Side-chain changes in an antibody Fv against ribonuclease VapC

The target was ribonuclease VapC from Hyphomicrobiales: MTISILVDTNILIDLVAVKAEPAHREWSSRLLLDSAEAGRLVVNTVVWAEATQDYRDEARLRTVLSPLAIAEEDLPFAAAFPAGQAYRLYREREGKRDRTLPDFLIGAHALVAGHRLLTRDGRRYRTYFPALDVIDPESHP

The starting antibody Fv, with its heavy and light chains each numbered sequentially, was: VH: EVQLVESGGGLVQPGGSLRLSCAASGFTFSSYRMNWVRQAPGKGLEWVSWIYLSNDDPYYADSVKGRFTISRDNAKNSLSLQMNSLRDEDTAVYYCARERRFGRYIALDVWGQGTTVTVSS VL: DIQMTQSPSSVSASVGDRVTITCRASQGINKHLAWYQQKPGKAPKFLIYAASSLASGVPSRFSGSGSGTDFTLTISSLQPEDFATYYCLQLFLSSFTFGGGTKVEIK

Co-folded model of the target and the binder:
């Protein structure tokens, strides 16, 4: 079975942003390359929208990322309800509301589609999606 | 052989405290998520808490949140449950359980034999 | 929390009978469901993960099915050692939830 890995927004930003912190870029680039060799990389509509919000040339971005052969996958409708429920649990538990629904859509997509999730910030994904297999600096330093 | 052995159960008054321990052997403890599950006399199983690989990432059932603290010591292969402000309804057999990944799914695959907590006046 | 409604609460059956136990989730959980067997005075025993995949060493007379909200555990031909209480467990979101249990008793 080919391993499939959904790439979170912060990983793409670490790779392509001019001002990315060098330590973050180094870790994210290494794990991206390792993951591309181990299996199939995937991004979804939410990740793409977030990663590109300040980027003006989509074609150039696709060219920069093309060596990774990242597959584009629509957010499945089946992810919507779990995302909403995870977001509700988050608001009830955390109270601060410094996270928004897009993060939970990304986590829910990975969960229902059976992708591993590559992210630099995996703690909340593990908390609200315990079955999700998260690749982050804690599990892969 | 994979084993989990709970200890620390006993009789305690309402409002009291107890600390349960679970000694793990036969596997790389630090690589596994761990759970506590309890069972009141004559009743069904109730999930209590899980902890990921470090003490930064616990989660609790609403019935115990704020009163119980799950923790782990990966150097000693030990899982703990600190139980404060105990109530009569906390009377149960407490099991520790290992959580294992099977591809994109998880399950509680190995269980201890349990330790009994009785909360009584 | 995701409620798991398990039925029946008990069933009386004879050796050789086919026994069917159901769990219903209050929301879709895909196949994030496990089944456990428990005998009096003993810890639960792991039977099935991912709704339908047998744990190592579990006899083939046990089978699981379902996805989404409705799940079934079937014992195709009940044996004397199968008289026990059976629990489903959902592991989909943050809080795990057991069903209420089904006691399988000798008729």
């Amino acid at each position: 079975m080919t391993i499939s890995i959904l790439v979170d927004t912060n990983i793409l930003i670490d790779l392509v942003a001019v001002k990315a912190e060098p330590a973050h870029r180094e870790w994210s680039s290494r794990l991206l390359l390792d993951s591309a060799e181990a299996g199939r990389l995937v991004v979804n509509t939410v990740v793409w929208a977030e990663a590109t919000q300040d980027y003006r040339d989509e074609a150039r971005l696709r060219t920069v990322l093309s060596p990774l052969a990242i597959a584009e996958e629509d957010l499945p409708f089946a992810a919507a309800f779990p995302a909403g429920q995870a977001y509700r649990l988050y608001r009830e538990r955390e109270g601060k509301r410094d996270r928004t629904l897009p993060d939970f859509l990304i986590g829910a997509h990975a969960l229902v589609a059976g992708h591993r999730l590559l992210t630099r910030d995996g703690r909340r994904y593990r908390t609200y999606f315990p079955a999700l297999d998260v690749i982050d600096p804690e599990s892969h330093p | 052989e994979v084993q989990l052995v709970e200890s620390g159960g006993g009789l305690v008054q309402p409002g009291g405290s107890l600390r349960l321990s679970c000694a793990a052997s036969g596997f790389t403890f630090s690589s596994y998520r761990m759970n506590w599950v309890r069972q009141a006399p004559g009743k069904g199983l109730e999930w209590v808490s899980w902890i990921y690989l470090s003490n930064d990432d616990p989660y609790y059932a609403d019935s115990v949140k704020g009163r119980f603290t799950i923790s782990r010591d990966n150097a000693k292969n030990s899982l703990s449950l600190q139980m404060n402000s105990l109530r009569d309804e906390d009377t149960a057999v407490y099991y520790c359980a290992r959580e294992r990944r099977f591809g994109r799914y998880i399950a509680l695959d190995v269980w201890g034999q349990g330790t009994t907590v009785t909360v009584s006046s | 929390d995701i409620q798991m409604t398990q039925s029946p609460s008990s069933v009386s059956a004879s050796v050789g009978d086919r026994v069917t136990i159901t769990c219903r989730a209050s929301q879709g959980i895909n196949k994030h469901l496990a089944w456990y067997q428990q005998k009096p005075g003993k810890a639960p025993k792991f039977l099935i993960y991912a709704a339908s995949s047998l744990a190592s060493g579990v006899p083939s007379r046990f089978s699981g099915s379902g996805s989404g909200t409705d799940f079934t555990l079937t014992i195709s031909s009940l044996q004397p050692e199968d008289f026990a209480t059976y629990y489903c467990l959902q592991l989909f979101l943050s809080s795990f939830t057991f069903g209420g249990g089904t006691k399988v008793e000798i008729k």

Nothing here was measured; every structure and every effect on binding is a prediction.

The first design made the change light L93M in CDR-L3, where the leucine rested against target F129. The bottom line was better predicted binding than the starting design. The methionine lay instead against P82, Q85 and A86 of the target, and its longer, unbranched side chain probably reached this helical surface more easily. The change was kept.

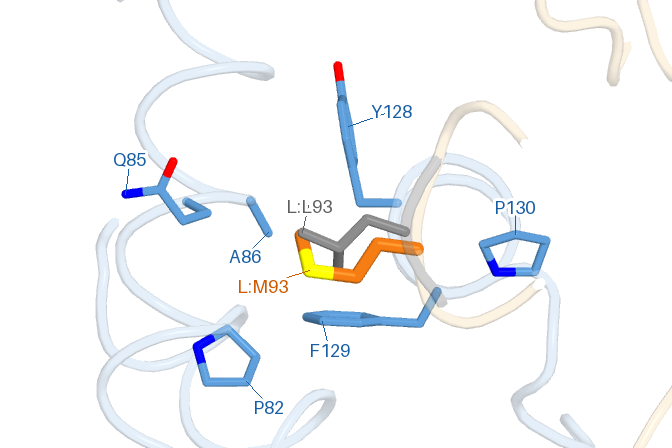
Light L93M is shown near target P82, Q85, A86 and F129, with the old side chain gray, the new one orange and target residues blue. Dashes in these pictures mark polar contacts in a single prediction; the text counts only contacts that most of the models share.

Heavy S54D replaced a CDR-H2 serine that formed a hydrogen bond with target E138. It left the predicted hold on the target looser than that of the best design so far. The hydrogen bond disappeared, and the aspartate placed a negative charge beside the glutamate. Exchanging a donor for a repelling group was the likely cause, and the serine stayed.

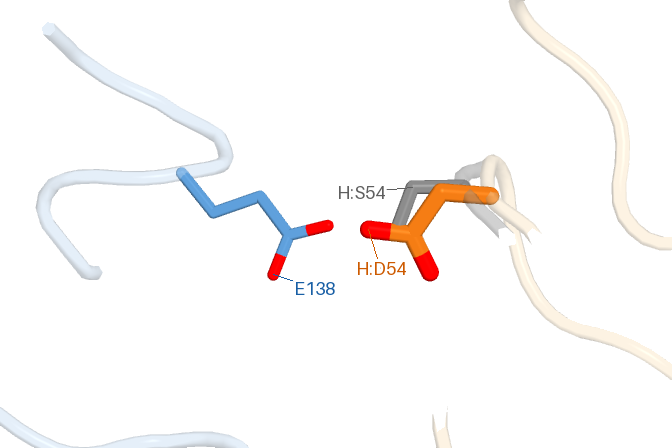
Heavy S54D is shown beside target E138.

The next design was heavy R101Y + light Q27I. The CDR-H3 arginine made hydrogen bonds to the backbone of target A131 and L132 and touched D133, while the CDR-L1 glutamine lay against target F81. For predicted binding, the pair was detrimental and was dropped. The tyrosine preserved the backbone bonds and the isoleucine still met target F81, so their contacts did not readily explain the result. Removing a positive charge near target D133 may have mattered, as may a lost hydrogen bond between light S94 and target Y128.

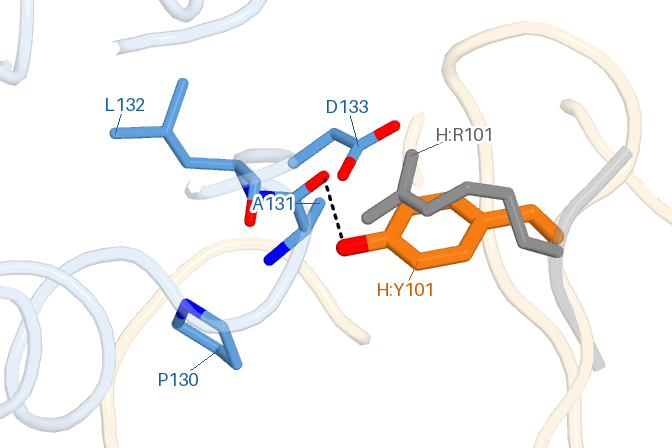
Heavy R101Y is shown with target P130, A131, L132 and D133.

Light N30Q lengthened a CDR-L1 residue that only grazed target V112. In terms of modelled binding, it was an improvement over the best design so far. The glutamine settled against target V112 and bonded to its backbone, suggesting that the extra methylene brought the amide within reach. Heavy R104 also gained a hydrogen bond to that backbone, and heavy D62 formed a salt bridge with target R93. The change was carried forward.

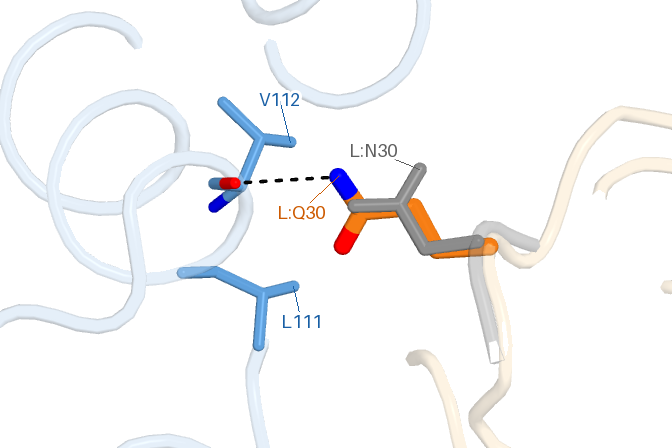
Light N30Q is shown next to target L111 and V112.

Heavy R33G + heavy D57K altered two loops. The CDR-H1 arginine lay against target P130 and bonded to its backbone, while the CDR-H2 aspartate touched target R123, formed a salt bridge with R126 and sat near E138. Frankly, the mutant looked like a large step backward in the predictions, and it was discarded. It could not be placed reliably on the target, so its contacts were unknown. Glycine presumably gave up the grip on the proline, and lysine may have been repelled by the target arginines, but the effects could not be separated.

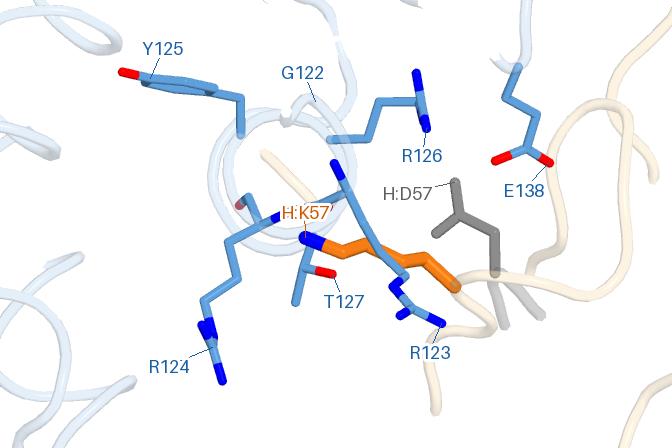
Heavy D57K is shown near target R123, R126 and E138, with the variant laid onto the earlier design's pose.

In heavy R104G + light M93L, the outgoing CDR-H3 arginine had bonded to the backbone of target L111 and V112 and touched G114, and the methionine had covered target P82, Q85 and A86. Benchmarked against the best design so far, this variant ranked lower for predicted binding. The glycine merely brushed target A131, and the leucine returned to target F129. Leucine had already fared worse than methionine there, so the separate cost of losing the arginine remained uncertain. Neither change was kept.

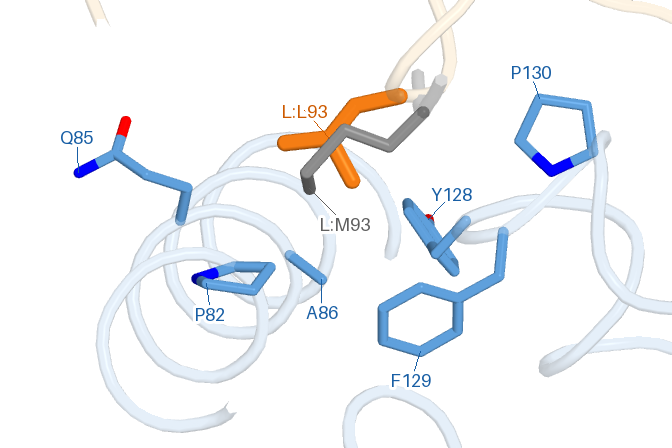
Light M93L is shown with target P82, Q85, A86 and F129.

Light Q30L + light M93L combined the same methionine replacement with a change to the glutamine that bonded to the backbone of target V112. The net result was poorer computed binding, and the pair was set aside. Light L30 still touched target V112 but had no polar side-chain group for the hydrogen bond, and light L93 again moved to target F129. The salt bridge from heavy D62 to target R93 also vanished. Any of these losses could have contributed.

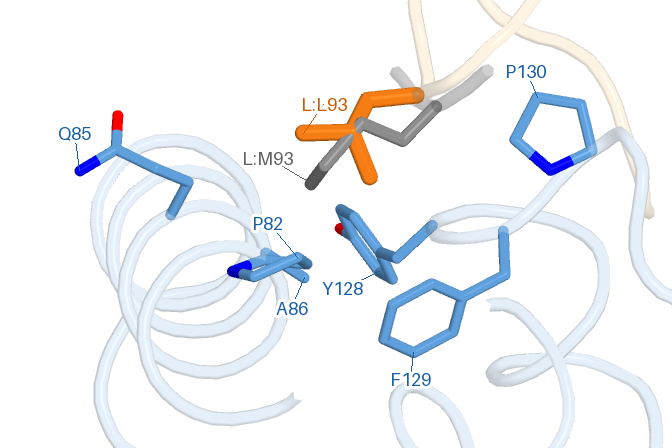
Light M93L is shown among target P82, Q85, A86, Y128, F129 and P130.

Light S95P changed a CDR-L3 serine that had no lasting contact with the target. It left the modelled hold tighter than that of the best design so far. The proline made no lasting contact either, but neighbouring light S94 gained a hydrogen bond to the backbone of target T127, and heavy Y59 gained one to target R93. Proline restricts backbone rotation, so it may have steadied the loop in a useful shape. The change was retained.

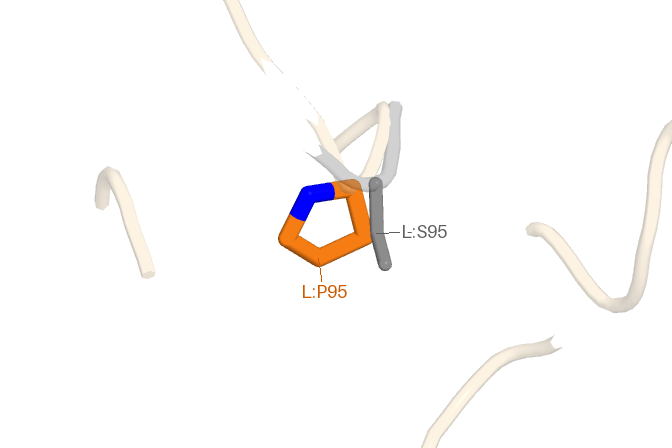
Light S95P is shown with no target residue close enough to be drawn.

Heavy Y59T + light F96L replaced two aromatic residues. The CDR-H2 tyrosine lay against target R93 and T127 and bonded to the former, while the CDR-L3 phenylalanine rested on target P130. For binding to the target, the pair was predicted to be beneficial. The threonine scarcely reached target T127, whereas the leucine maintained the proline contact. Elsewhere some contacts were lost, but heavy W50, Y52 and D56 gained contacts with target P130, S139 and R123, respectively. Smaller side chains may have let the interface settle differently, although neither change could be credited alone. Both were carried forward.

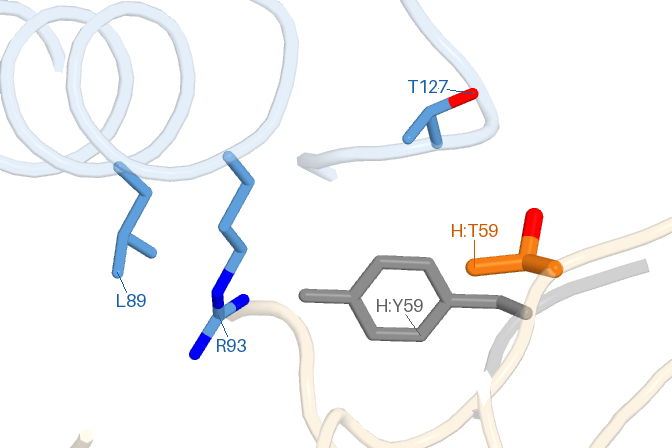
Heavy Y59T is shown near target L89, R93 and T127.

Heavy Y52N + heavy S54N changed a CDR-H2 tyrosine lying across target R126, E138 and S139, together with the serine bonded to target E138. In terms of predicted binding, this was a step backward from the best design so far. Heavy N52 only skimmed target R126, and heavy N54 hardly met target E138. The amides apparently replaced neither the broad face of the ring nor the well-placed hydroxyl, and the design was dropped.

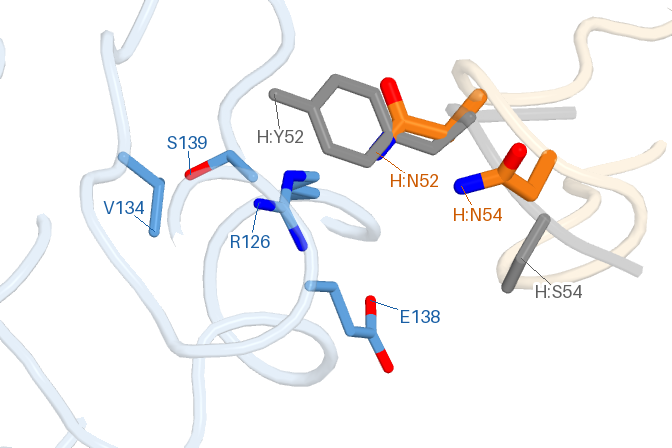
Heavy Y52N + heavy S54N is shown with target R126, V134, E138 and S139.

Heavy R101V + light L91W came next. The arginine bonded to the backbone of target A131 and L132 and by now formed a salt bridge with D133, while the CDR-L3 leucine lightly brushed target P130 and A131. Put bluntly, the mutant looked far worse for predicted binding and was not kept. The valine made no persistent contact, and the tryptophan engaged the target no more than leucine had. Loss of the arginine's polar bonds was a plausible cause, though the bulky tryptophan may also have disturbed its neighbours.

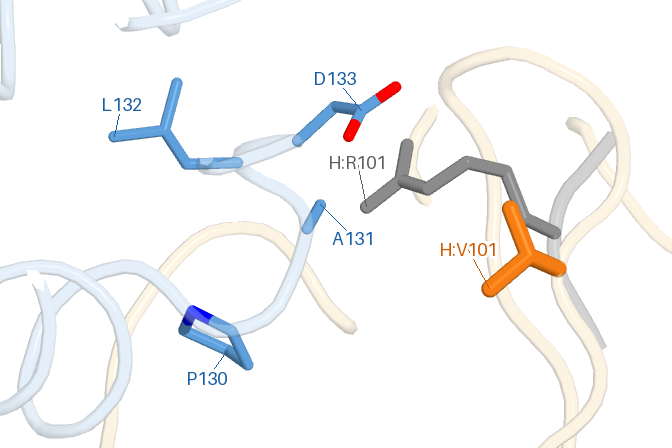
Heavy R101V is shown beside target P130, A131, L132 and D133.

Heavy E99D shortened a CDR-H3 glutamate in marginal contact with target P130. Set against the best design so far, the variant ranked about equally for computed binding. The aspartate had no stable contact with the target. With the charge preserved and so little contact at stake, there was probably little to lose, and the glutamate remained.

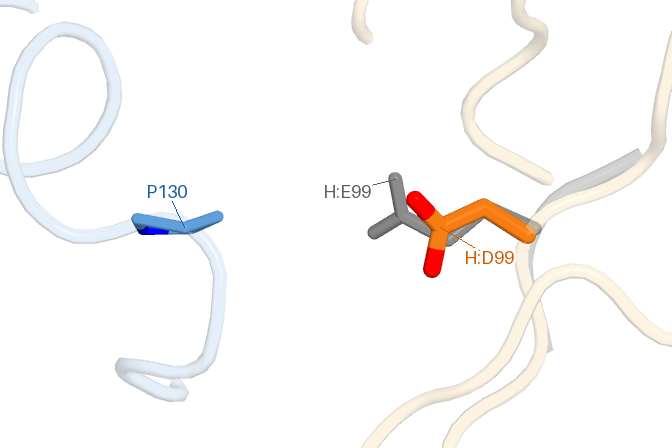
Heavy E99D is shown near target P130.

Heavy D56S + heavy R101Q neutralised the CDR-H2 aspartate paired with target R123 and the arginine that engaged target A131, L132 and D133. The bottom line was weaker predicted binding, so neither change was adopted. The serine made only glancing contacts, and the glutamine kept the backbone bond to target A131 but lost the bond to L132 and the salt bridge to D133. Heavy D57 switched its salt bridge from target R126 to R123. Poorer charge matching at either changed position could have accounted for the decline.

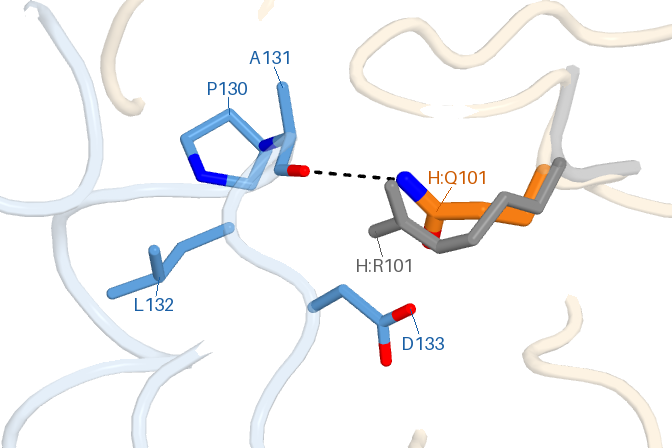
Heavy R101Q is shown alongside target P130, A131, L132 and D133.

In heavy D57N + heavy T59Y, the aspartate had touched target R123 and paired with R126 while sitting near the like charge of E138, and the threonine had just reached target T127. The changes left the predicted hold about as it was. The asparagine gave up the salt bridge but formed a hydrogen bond with target E138, and the tyrosine recovered its contacts with target R93 and T127. Gains and losses may have cancelled, and the best design so far stood.

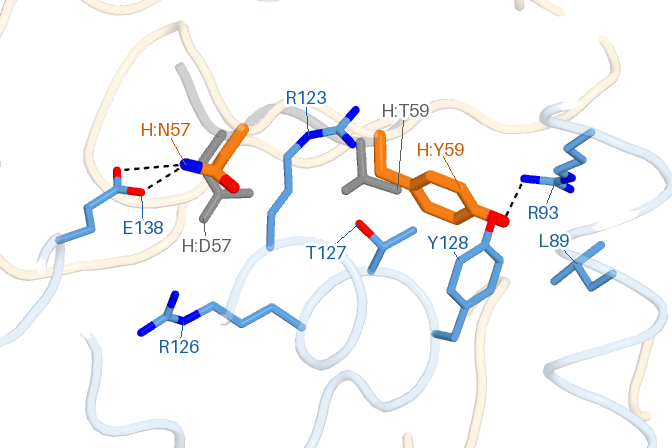
Heavy D57N + heavy T59Y is shown with target R93, R123, R126, T127 and E138.

Light Q30F + light L96F put aromatic rings in place of the glutamine bonded to target V112 and the leucine resting on target P130. For modelled binding, the combination was detrimental and was not kept. Both rings touched the same partners as before, but the hydrogen bond to target V112 was gone, as was one from heavy R104 to target L111. Like the earlier design with light L30, this suggested that nonpolar contact could not replace the amide, although neither design isolated that position.

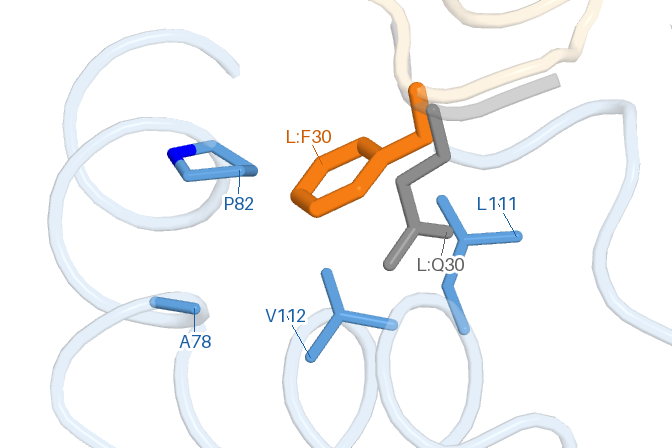
Light Q30F is shown near target A78, P82, L111 and V112.

Heavy Y52P replaced the tyrosine spanning target R126, E138 and S139. In terms of predicted binding, it was a large step backward from the best design so far and was rejected. The proline made only faint contact with target R126 and E138. Heavy S54 lost its backbone hydrogen bond, and heavy D56 and D57 lost their salt bridges to target R123 and R126, though heavy D57 picked up target R123. Besides removing the aromatic surface, proline probably distorted CDR-H2.

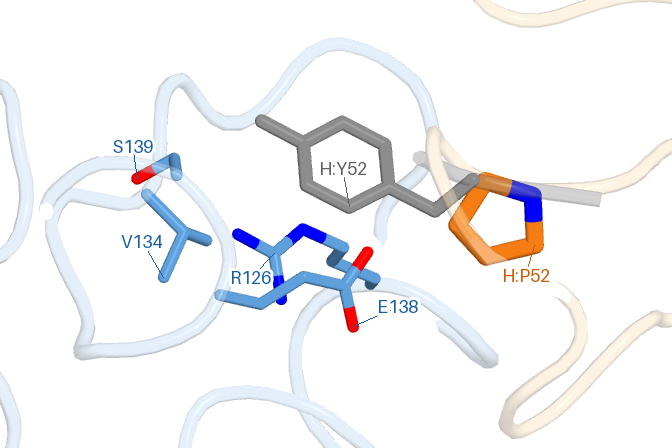
Heavy Y52P is shown beside target R126, V134, E138 and S139.

The best design overall carried heavy Y59T + light N30Q + light L93M + light S95P + light F96L. Its interface was modelled with confidence, and its predicted binding was far better than that of the starting design. Its sequence was: VH: EVQLVESGGGLVQPGGSLRLSCAASGFTFSSYRMNWVRQAPGKGLEWVSWIYLSNDDPTYADSVKGRFTISRDNAKNSLSLQMNSLRDEDTAVYYCARERRFGRYIALDVWGQGTTVTVSS VL: DIQMTQSPSSVSASVGDRVTITCRASQGIQKHLAWYQQKPGKAPKFLIYAASSLASGVPSRFSGSGSGTDFTLTISSLQPEDFATYYCLQLFMSPLTFGGGTKVEIK

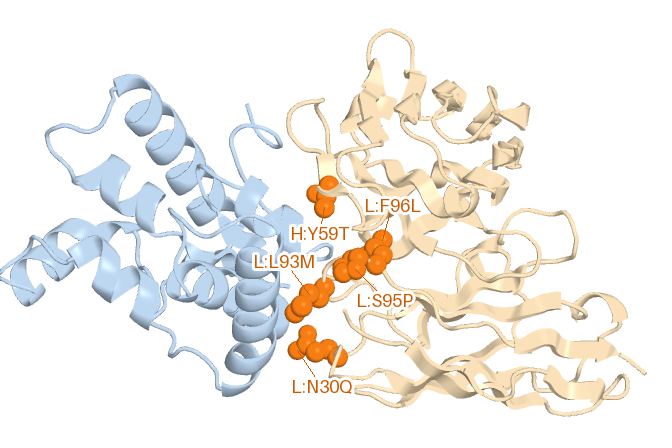
The whole final complex is shown with the target pale blue, the binder pale orange and the side chains that differ from the start as orange spheres.

Against this target, the predictions favoured polar side chains that reached exposed backbone. Arginine at heavy 101 bonded to target A131 and L132 while matching the charge of D133, arginine at heavy 33 held target P130, and glutamine at light 30 and arginine at heavy 104 engaged the backbone around target V112. They also favoured methionine at light 93 against the helix bearing target P82 and Q85, with proline at light 95 as a likely support for the loop. At the target's charged patch of R123, R126 and E138, the preferred arrangement was tyrosine at heavy 52, a small hydroxyl at heavy 54 and aspartates at heavy 56 and 57, although asparagine at heavy 57 was tolerated in one pairing. The smaller heavy T59 and light L96 were favoured together.

The clearest things to avoid were an acid at heavy 54, proline at heavy 52 and leucine at light 93. The predictions also disfavoured designs that removed the interface arginines, made light 30 nonpolar or put lysine at heavy 57, although that evidence came only from paired changes.